Mutating a nanobody against a PRC-barrel domain-containing protein

Target, a PRC-barrel domain-containing protein: MRNHMKTTFGQEILTRKVVDAAGDLLGHLADFSVDMDTGDIVAILVVTESGLDPNELPWPTTDGLLAIPVEEVATIGSVIELSS

Starting nanobody binder, numbered sequentially along its chain: QVQLVESGGGLVQAGGSLRLSCAASGYTDSILVIGWFRQAPGKEREGVAAMIWISGRPLYADSVKGRFTISRDKGKNTVYLQMDSLKPEDTATYYCAAERGLGSISRGAQWGQGTQVTVSS

Predicted complex (target, then binder):
Amino acid sequence: MRNHMKTTFGQEILTRKVVDAAGDLLGHLADFSVDMDTGDIVAILVVTESGLDPNELPWPTTDGLLAIPVEEVATIGSVIELSS
Amino acid sequence: QVQLVESGGGLVQAGGSLRLSCAASGYTDSILVIGWFRQAPGKEREGVAAMIWISGRPLYADSVKGRFTISRDKGKNTVYLQMDSLKPEDTATYYCAAERGLGSISRGAQWGQGTQVTVSS
């Protein structure tokens, strides 16, 4: 029998932190929005950090996730940095 | 780099089924989205289905919703495209593509060689 505990989830447990231009933590990456007609990634979907009200941030929410347009992303690496 | 290997194409009668596979290897930790595109002769390449890597959420073109299912093998860097209720208009070369940056899956850094699907009427 294969060791089930080592291969139990298809969901990644490591999520990248999302910070604003000042380096302040906004939350972590949960998903992307993709335009299937073009194949373009159009937004990142972010679970906001505990204690932040997503309604007080400049970006809309989708199903409770902060939807940040891809144009706002300055760098993508181990941490996602916004340009604003 | 990431290498993508497609398989599973072939000739099938209308109403039939095929299952495509795309095995990803190499530097796969960088993949953000992986998906399937298709191109028929004289047509532009179009998106078919995609999977968001970190969430596992599938996405579908309207033309294939309810007939095609994208899935990922647990514990592997392999995605599948189950194609049911195939129609002659599904005839195309199907390509797997992986996007590793905030760009376009259709213009992603890595593409497979393509696999031919031919649906006879």

All structures and mutation effects here are inferred from computer predictions, not measured.

Problem: If you tried I54S, R57S and L102N in the starting binder, what predicted outcome would you anticipate?

Solution: A large decline, with no reliable placement on the target. Binder I54 lies against target L29, A30 and D31, while R57 forms a salt bridge with target D31. Binder L102, in CDR3, sits among target F32, I41, I44, V73 and I76. Small polar replacements probably sacrifice both charge pairing and hydrophobic burial. The start remains the working design.

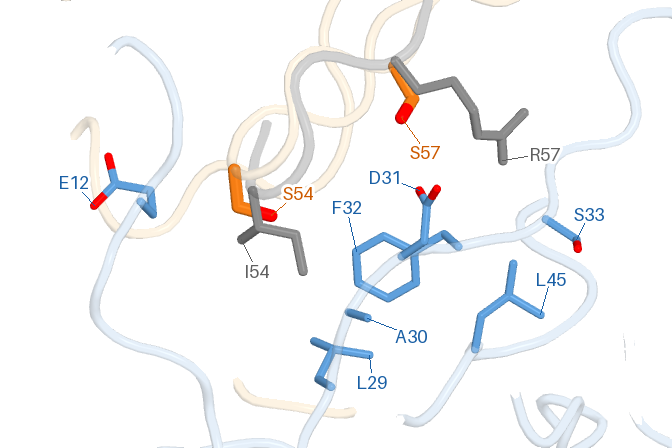
I54S and R57S overlaid on the earlier pose near target L29 to F32, with old side chains gray, new ones orange and target residues blue. Only one of the repeated predictions is pictured each time, with dashes for its possible hydrogen bonds; a bond that most other predictions lack is treated as absent in the text.

Problem: Do I54S, S55M and L102Y make a better or a worse binder in the model?

Solution: A far worse one, whose pose is uncertain. Methionine cannot keep the hydrogen bond from binder S55 to target D31, and tyrosine may be too bulky for L102's hydrophobic site. Their separate effects are unknown.

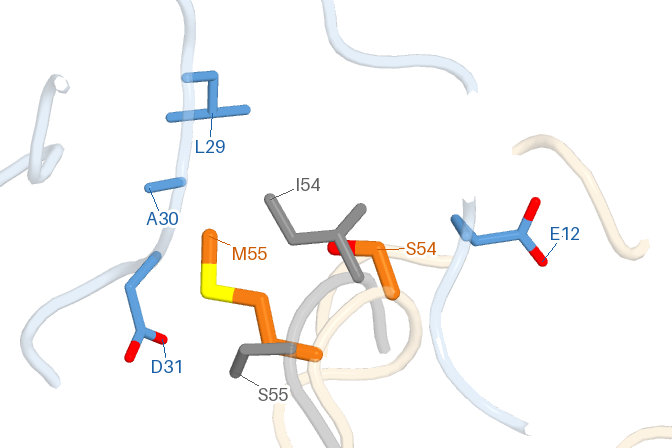
I54S and S55M overlaid on the earlier pose near target L29, A30 and D31.

Problem: Should we expect L102P and G103P to leave binding intact?

Solution: No, predicted binding falls sharply and no dependable pose emerges. Binder G103 only grazes target D40 and I41, but consecutive prolines restrict the backbone and may keep CDR3 from reaching the hydrophobic patch.

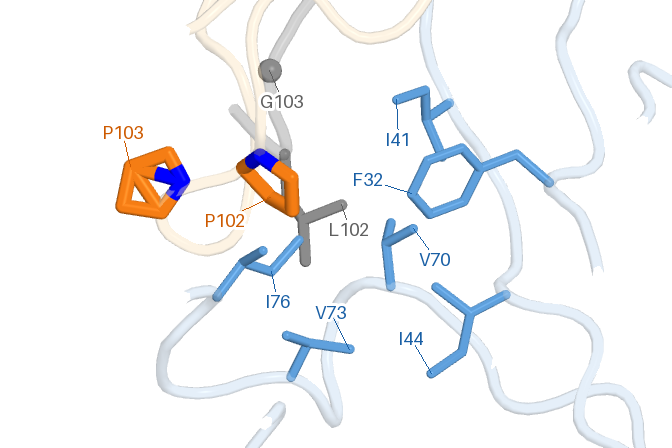
L102P and G103P beside target F32, I41, I44 and I76.

Problem: Is the L32N, I54S, R57T mutant predicted to bind more tightly than the working design?

Solution: No, far more weakly, and its placement is unresolved. Binder L32, in CDR1, rests on target F32, whose backbone also hydrogen-bonds to binder R57. Asparagine suits an aromatic neighbor poorly, and threonine lacks arginine's reach and charge.

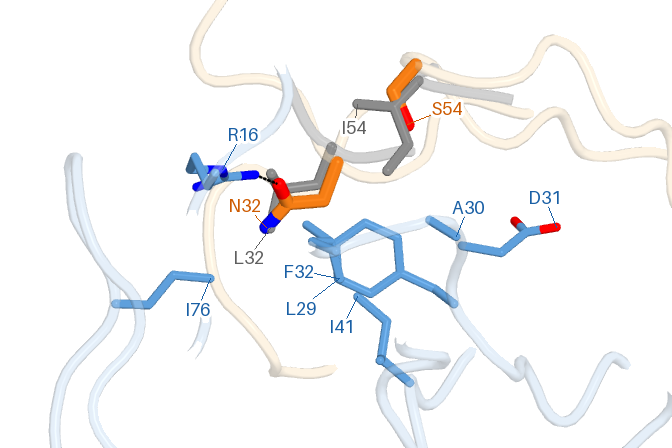
I54S and L32N near target L29, D31 and F32.

Problem: Do L32N, I52R, I54S and L102N help or harm modelled binding?

Solution: They harm it greatly, leaving no credible pose. Binder I52, in CDR2, covers target D31, F32 and V34. Every mutation here makes a hydrophobic contact residue polar, which probably outweighs any attraction between the new arginine and target D31.

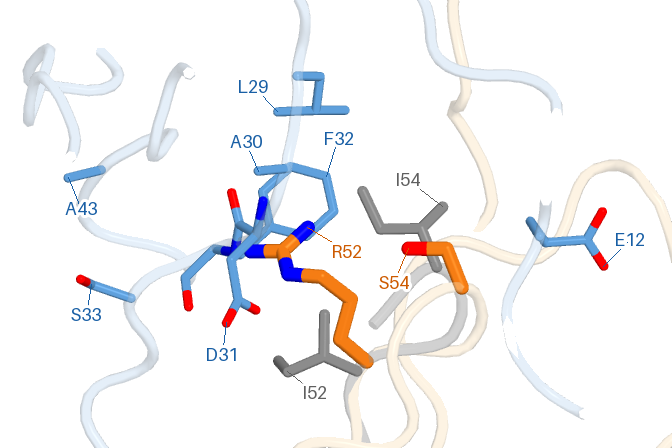
I54S and I52R overlaid on the earlier pose near target D31, F32 and S33.

Problem: What predicted outcome would you anticipate from L32R, A50T, S55D and S104Y?

Solution: A steep decline, without a settled pose. Binder A50 only brushes target M36, and S104 has no lasting contact. The likelier liabilities are the new charges: arginine beside hydrophobic target F32, and aspartate beside acidic target D31.

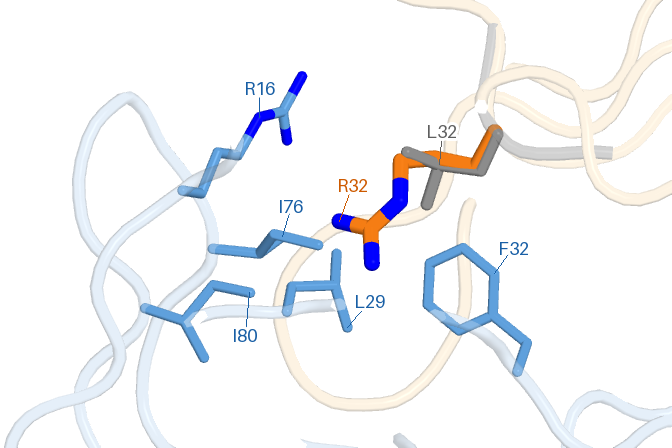
L32R overlaid on the earlier pose near target R16, F32 and I76.

Problem: Do L32I, R57N, G103V and I105T yield a better or a worse predicted binder?

Solution: A much worse one, which the model cannot place reliably. Binder I105 has no stable contact to lose, but R57N removes the salt bridge to target D31. Branching close to the backbone at binder positions 32 and 103 may also disturb the loops.

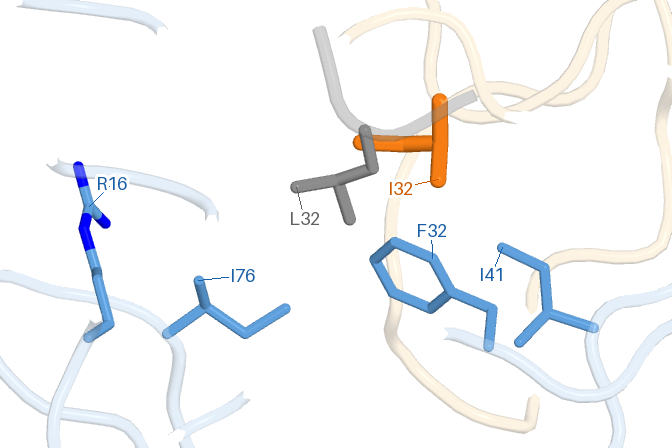
L32I near target F32, I41 and I76.

Problem: Should we expect L32F and A50K to change binding?

Solution: Yes, the prediction worsens and the pose becomes uncertain. Phenylalanine may crowd target F32 where leucine fits, and lysine brings a long, charged chain toward target M36. The starting sequence is still the working design.

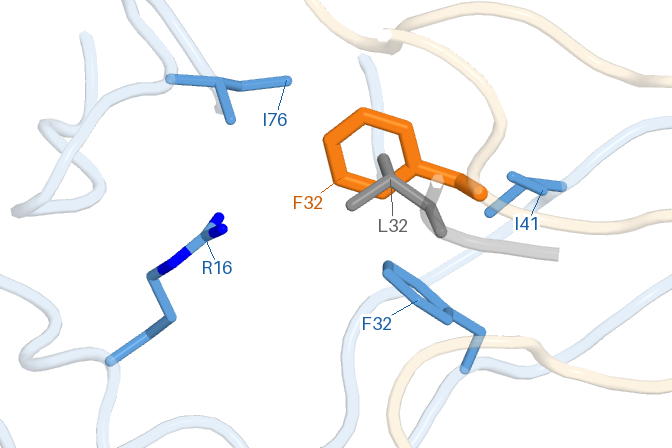
L32F near target F32, I41 and I76.

Problem: Is the T28E, L102I, I105Y mutant predicted to bind more tightly?

Solution: Yes, and it becomes the working design. Binder I102 keeps target F32, I44 and I76, exchanging I41 and V73 for V70. Binder Y105 reaches the target strand that isoleucine missed, lying against T75 and I76 and hydrogen-bonding to the I76 backbone. That new anchor plausibly explains the gain, although no mutant isolates it. Binder E28, like the threonine before it, makes no lasting contact.

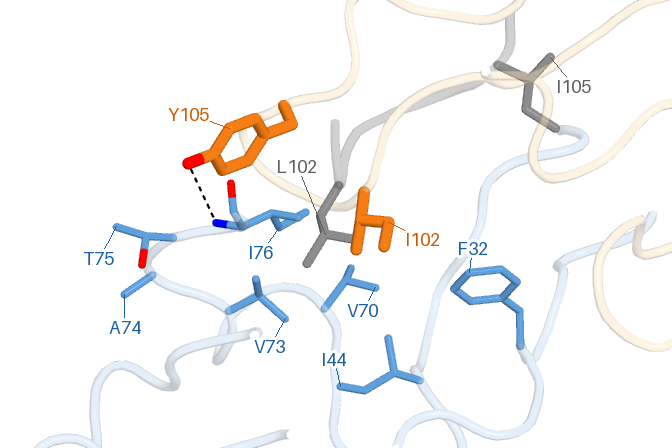
L102I and I105Y near target F32, V70, T75 and I76.

Problem: Do S30A, A50P, I54F and S55L help or harm predicted binding?

Solution: They help greatly and are all carried forward. Binder P50 rests against target M36, which alanine only brushed. Binder position 54 leaves target I13, L14, L29 and F32 to lay its new ring against G10 and Q11. Binder L55 trades a hydrogen bond to target D31 for contact with L14 and D31. Binder L32 gains target F9, which A30 also grazes, while binder I52 and L59 lose target V34 and M36, respectively. Broader nonpolar coverage seems to outweigh the losses.

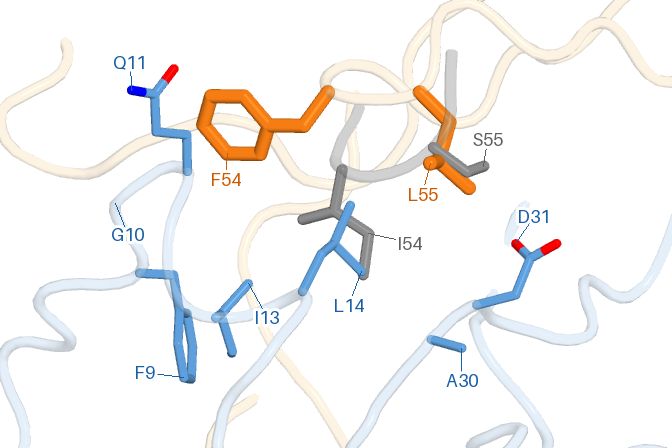
I54F and S55L near target G10, Q11, L14 and D31.

Problem: What predicted outcome would you anticipate from D29W, V33N, F54W and G101S?

Solution: A large decline, with no trustworthy pose. Binder V33 sits against target V34 and I41, hydrophobic partners ill suited to asparagine. Tryptophan may also overfill F54's place by target G10 and Q11. Binder D29 and G101 have only marginal contacts to lose.

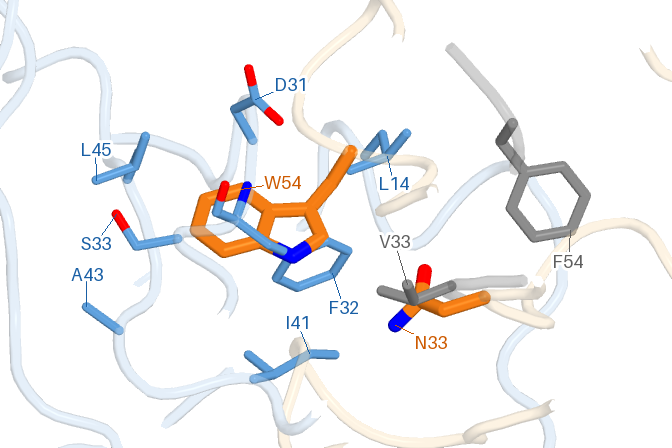
F54W and V33N overlaid on the earlier pose near target L14, F32 and I41.

Problem: Do A30N, I52V, L55R and Y105F make a better or a worse binder in the model?

Solution: A worse one, in a shifted pose. Binder V52 keeps target F32, and R55 hydrogen-bonds to the target A30 backbone but leaves L14. Binder N30 and L32 lose target F9. Binder F105 loses tyrosine's hold on target M5, F9, T75 and I76, suggesting that the hydroxyl helps seat the ring.

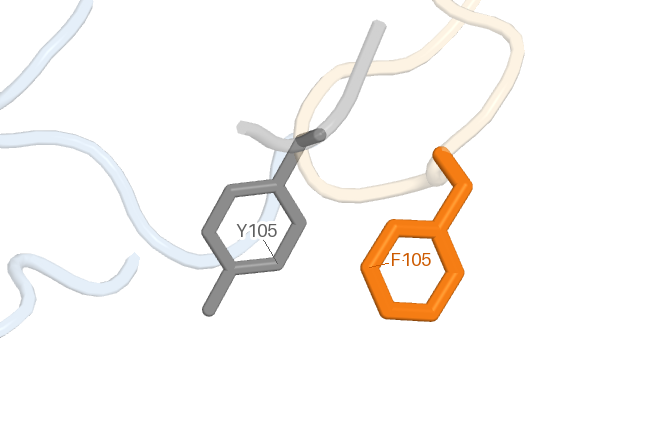
Y105F with the old binder overlaid on the new pose, and no target residue close enough to draw.

Problem: Should we expect D29S, L32F and I52D to leave binding intact?

Solution: No, modelled binding deteriorates badly and the pose is unresolved. Binder L32 now nestles among target F9, F32 and I41, where a ring may not fit. I52D puts a negative charge against target F32 and near D31. Binder D29 merely skims target T8, so its replacement is a less likely cause.

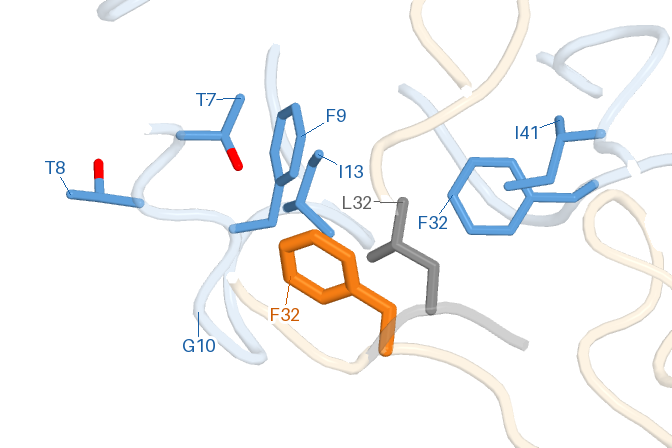
L32F overlaid on the earlier pose near target F9, F32 and I41.

Problem: Is the F54H, G103L mutant predicted to bind more tightly than the working design?

Solution: No, more weakly. Binder H54 loses target G10 but hydrogen-bonds to the Q11 backbone, and L103 gains target V73 and I76. Meanwhile, binder Y105 loses target T75 and I76, including its hydrogen bond. The leucine may be displacing a more valuable neighbor.

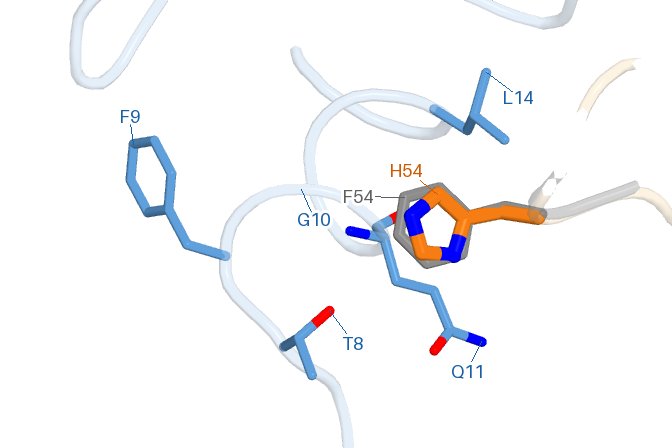
F54H near target G10, Q11 and L14.

Problem: Do I52V and Y105K help or harm predicted binding?

Solution: They harm it. The shorter binder V52 only skims target F32, and K105 keeps none of tyrosine's contacts. Binder I102 gains target V73, but L32 loses target F9. A flexible, charged chain seems a poor substitute for the ring.

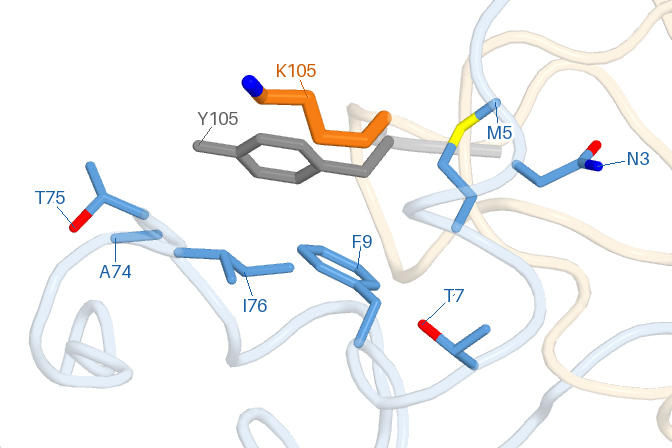
Y105K near target M5, F9, T75 and I76.

Problem: What predicted outcome would you anticipate from L32N and Y105F?

Solution: A severe decline, with no dependable placement. Y105F removes the hydroxyl that probably bonds to the target I76 backbone, while L32N puts a polar amide among target F9, F32 and I41. Weakening both sites together may explain the size of the drop.

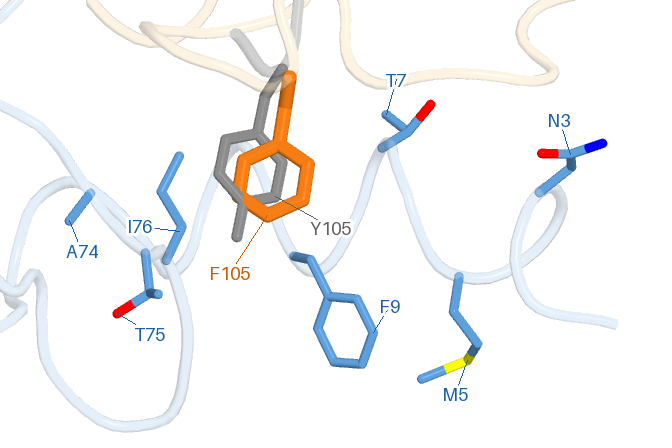
Y105F near target F9, T75 and I76.

Problem: Do D29N and R100I yield a better or a worse predicted binder?

Solution: A better one, and both are kept. Binder position 29 shifts its light contact from target T8 to F9 and G10, while I100 skims target T7, T8 and F9 much as arginine did. Elsewhere, binder Y27 gains target T8 and A109 gains target G39, though L32 loses target F9. Removing charges may let this target loop settle closer, but the contacts give no firm explanation.

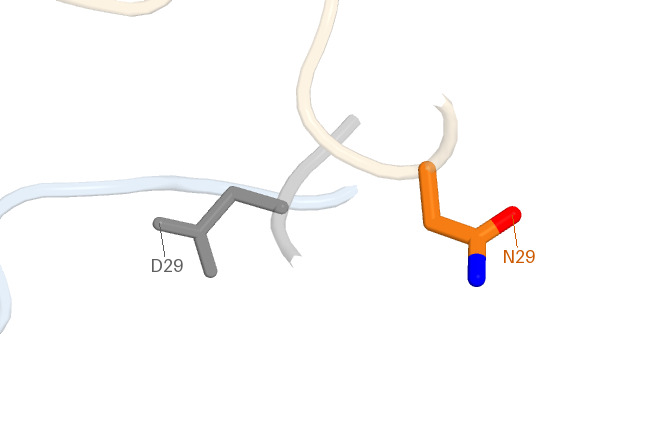
D29N with the old binder overlaid on the new pose, and no target residue close enough to draw.

This design is the best overall, with a confidently modelled interface and far better predicted binding than the start. It carries T28E, D29N, S30A, A50P, I54F, S55L, R100I, L102I and I105Y.

Final binder: QVQLVESGGGLVQAGGSLRLSCAASGYENAILVIGWFRQAPGKEREGVAPMIWFLGRPLYADSVKGRFTISRDKGKNTVYLQMDSLKPEDTATYYCAAEIGIGSYSRGAQWGQGTQVTVSS

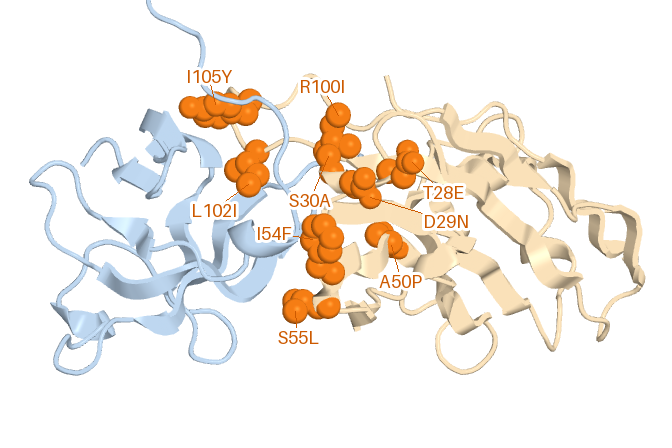
The whole final complex, with the target pale blue, the binder pale orange and side chains that differ from the start as orange spheres.

The predictions favor medium-sized aliphatic side chains over the target's hydrophobic patch of F32, V34, I41 and I76, supplied by binder L32, V33, I52 and I102. Beside that core, they favor tyrosine at binder position 105, covering target F9 and T75 and hydrogen-bonding to the I76 backbone, and arginine at 57, pairing with target D31. Binder P50 against target M36, F54 against G10 and Q11, and L55 against L14 extend the nonpolar contact, while binder framework residues F37 and W111 meet the target loop around T38.

The predictions disfavor polar, charged or aromatic replacements in that core, losing the tyrosine hydroxyl or the salt bridge, acids near target D31, and bulk or proline at binder G103. Because every mutant combines several mutations, these preferences are inferred from patterns across mutants.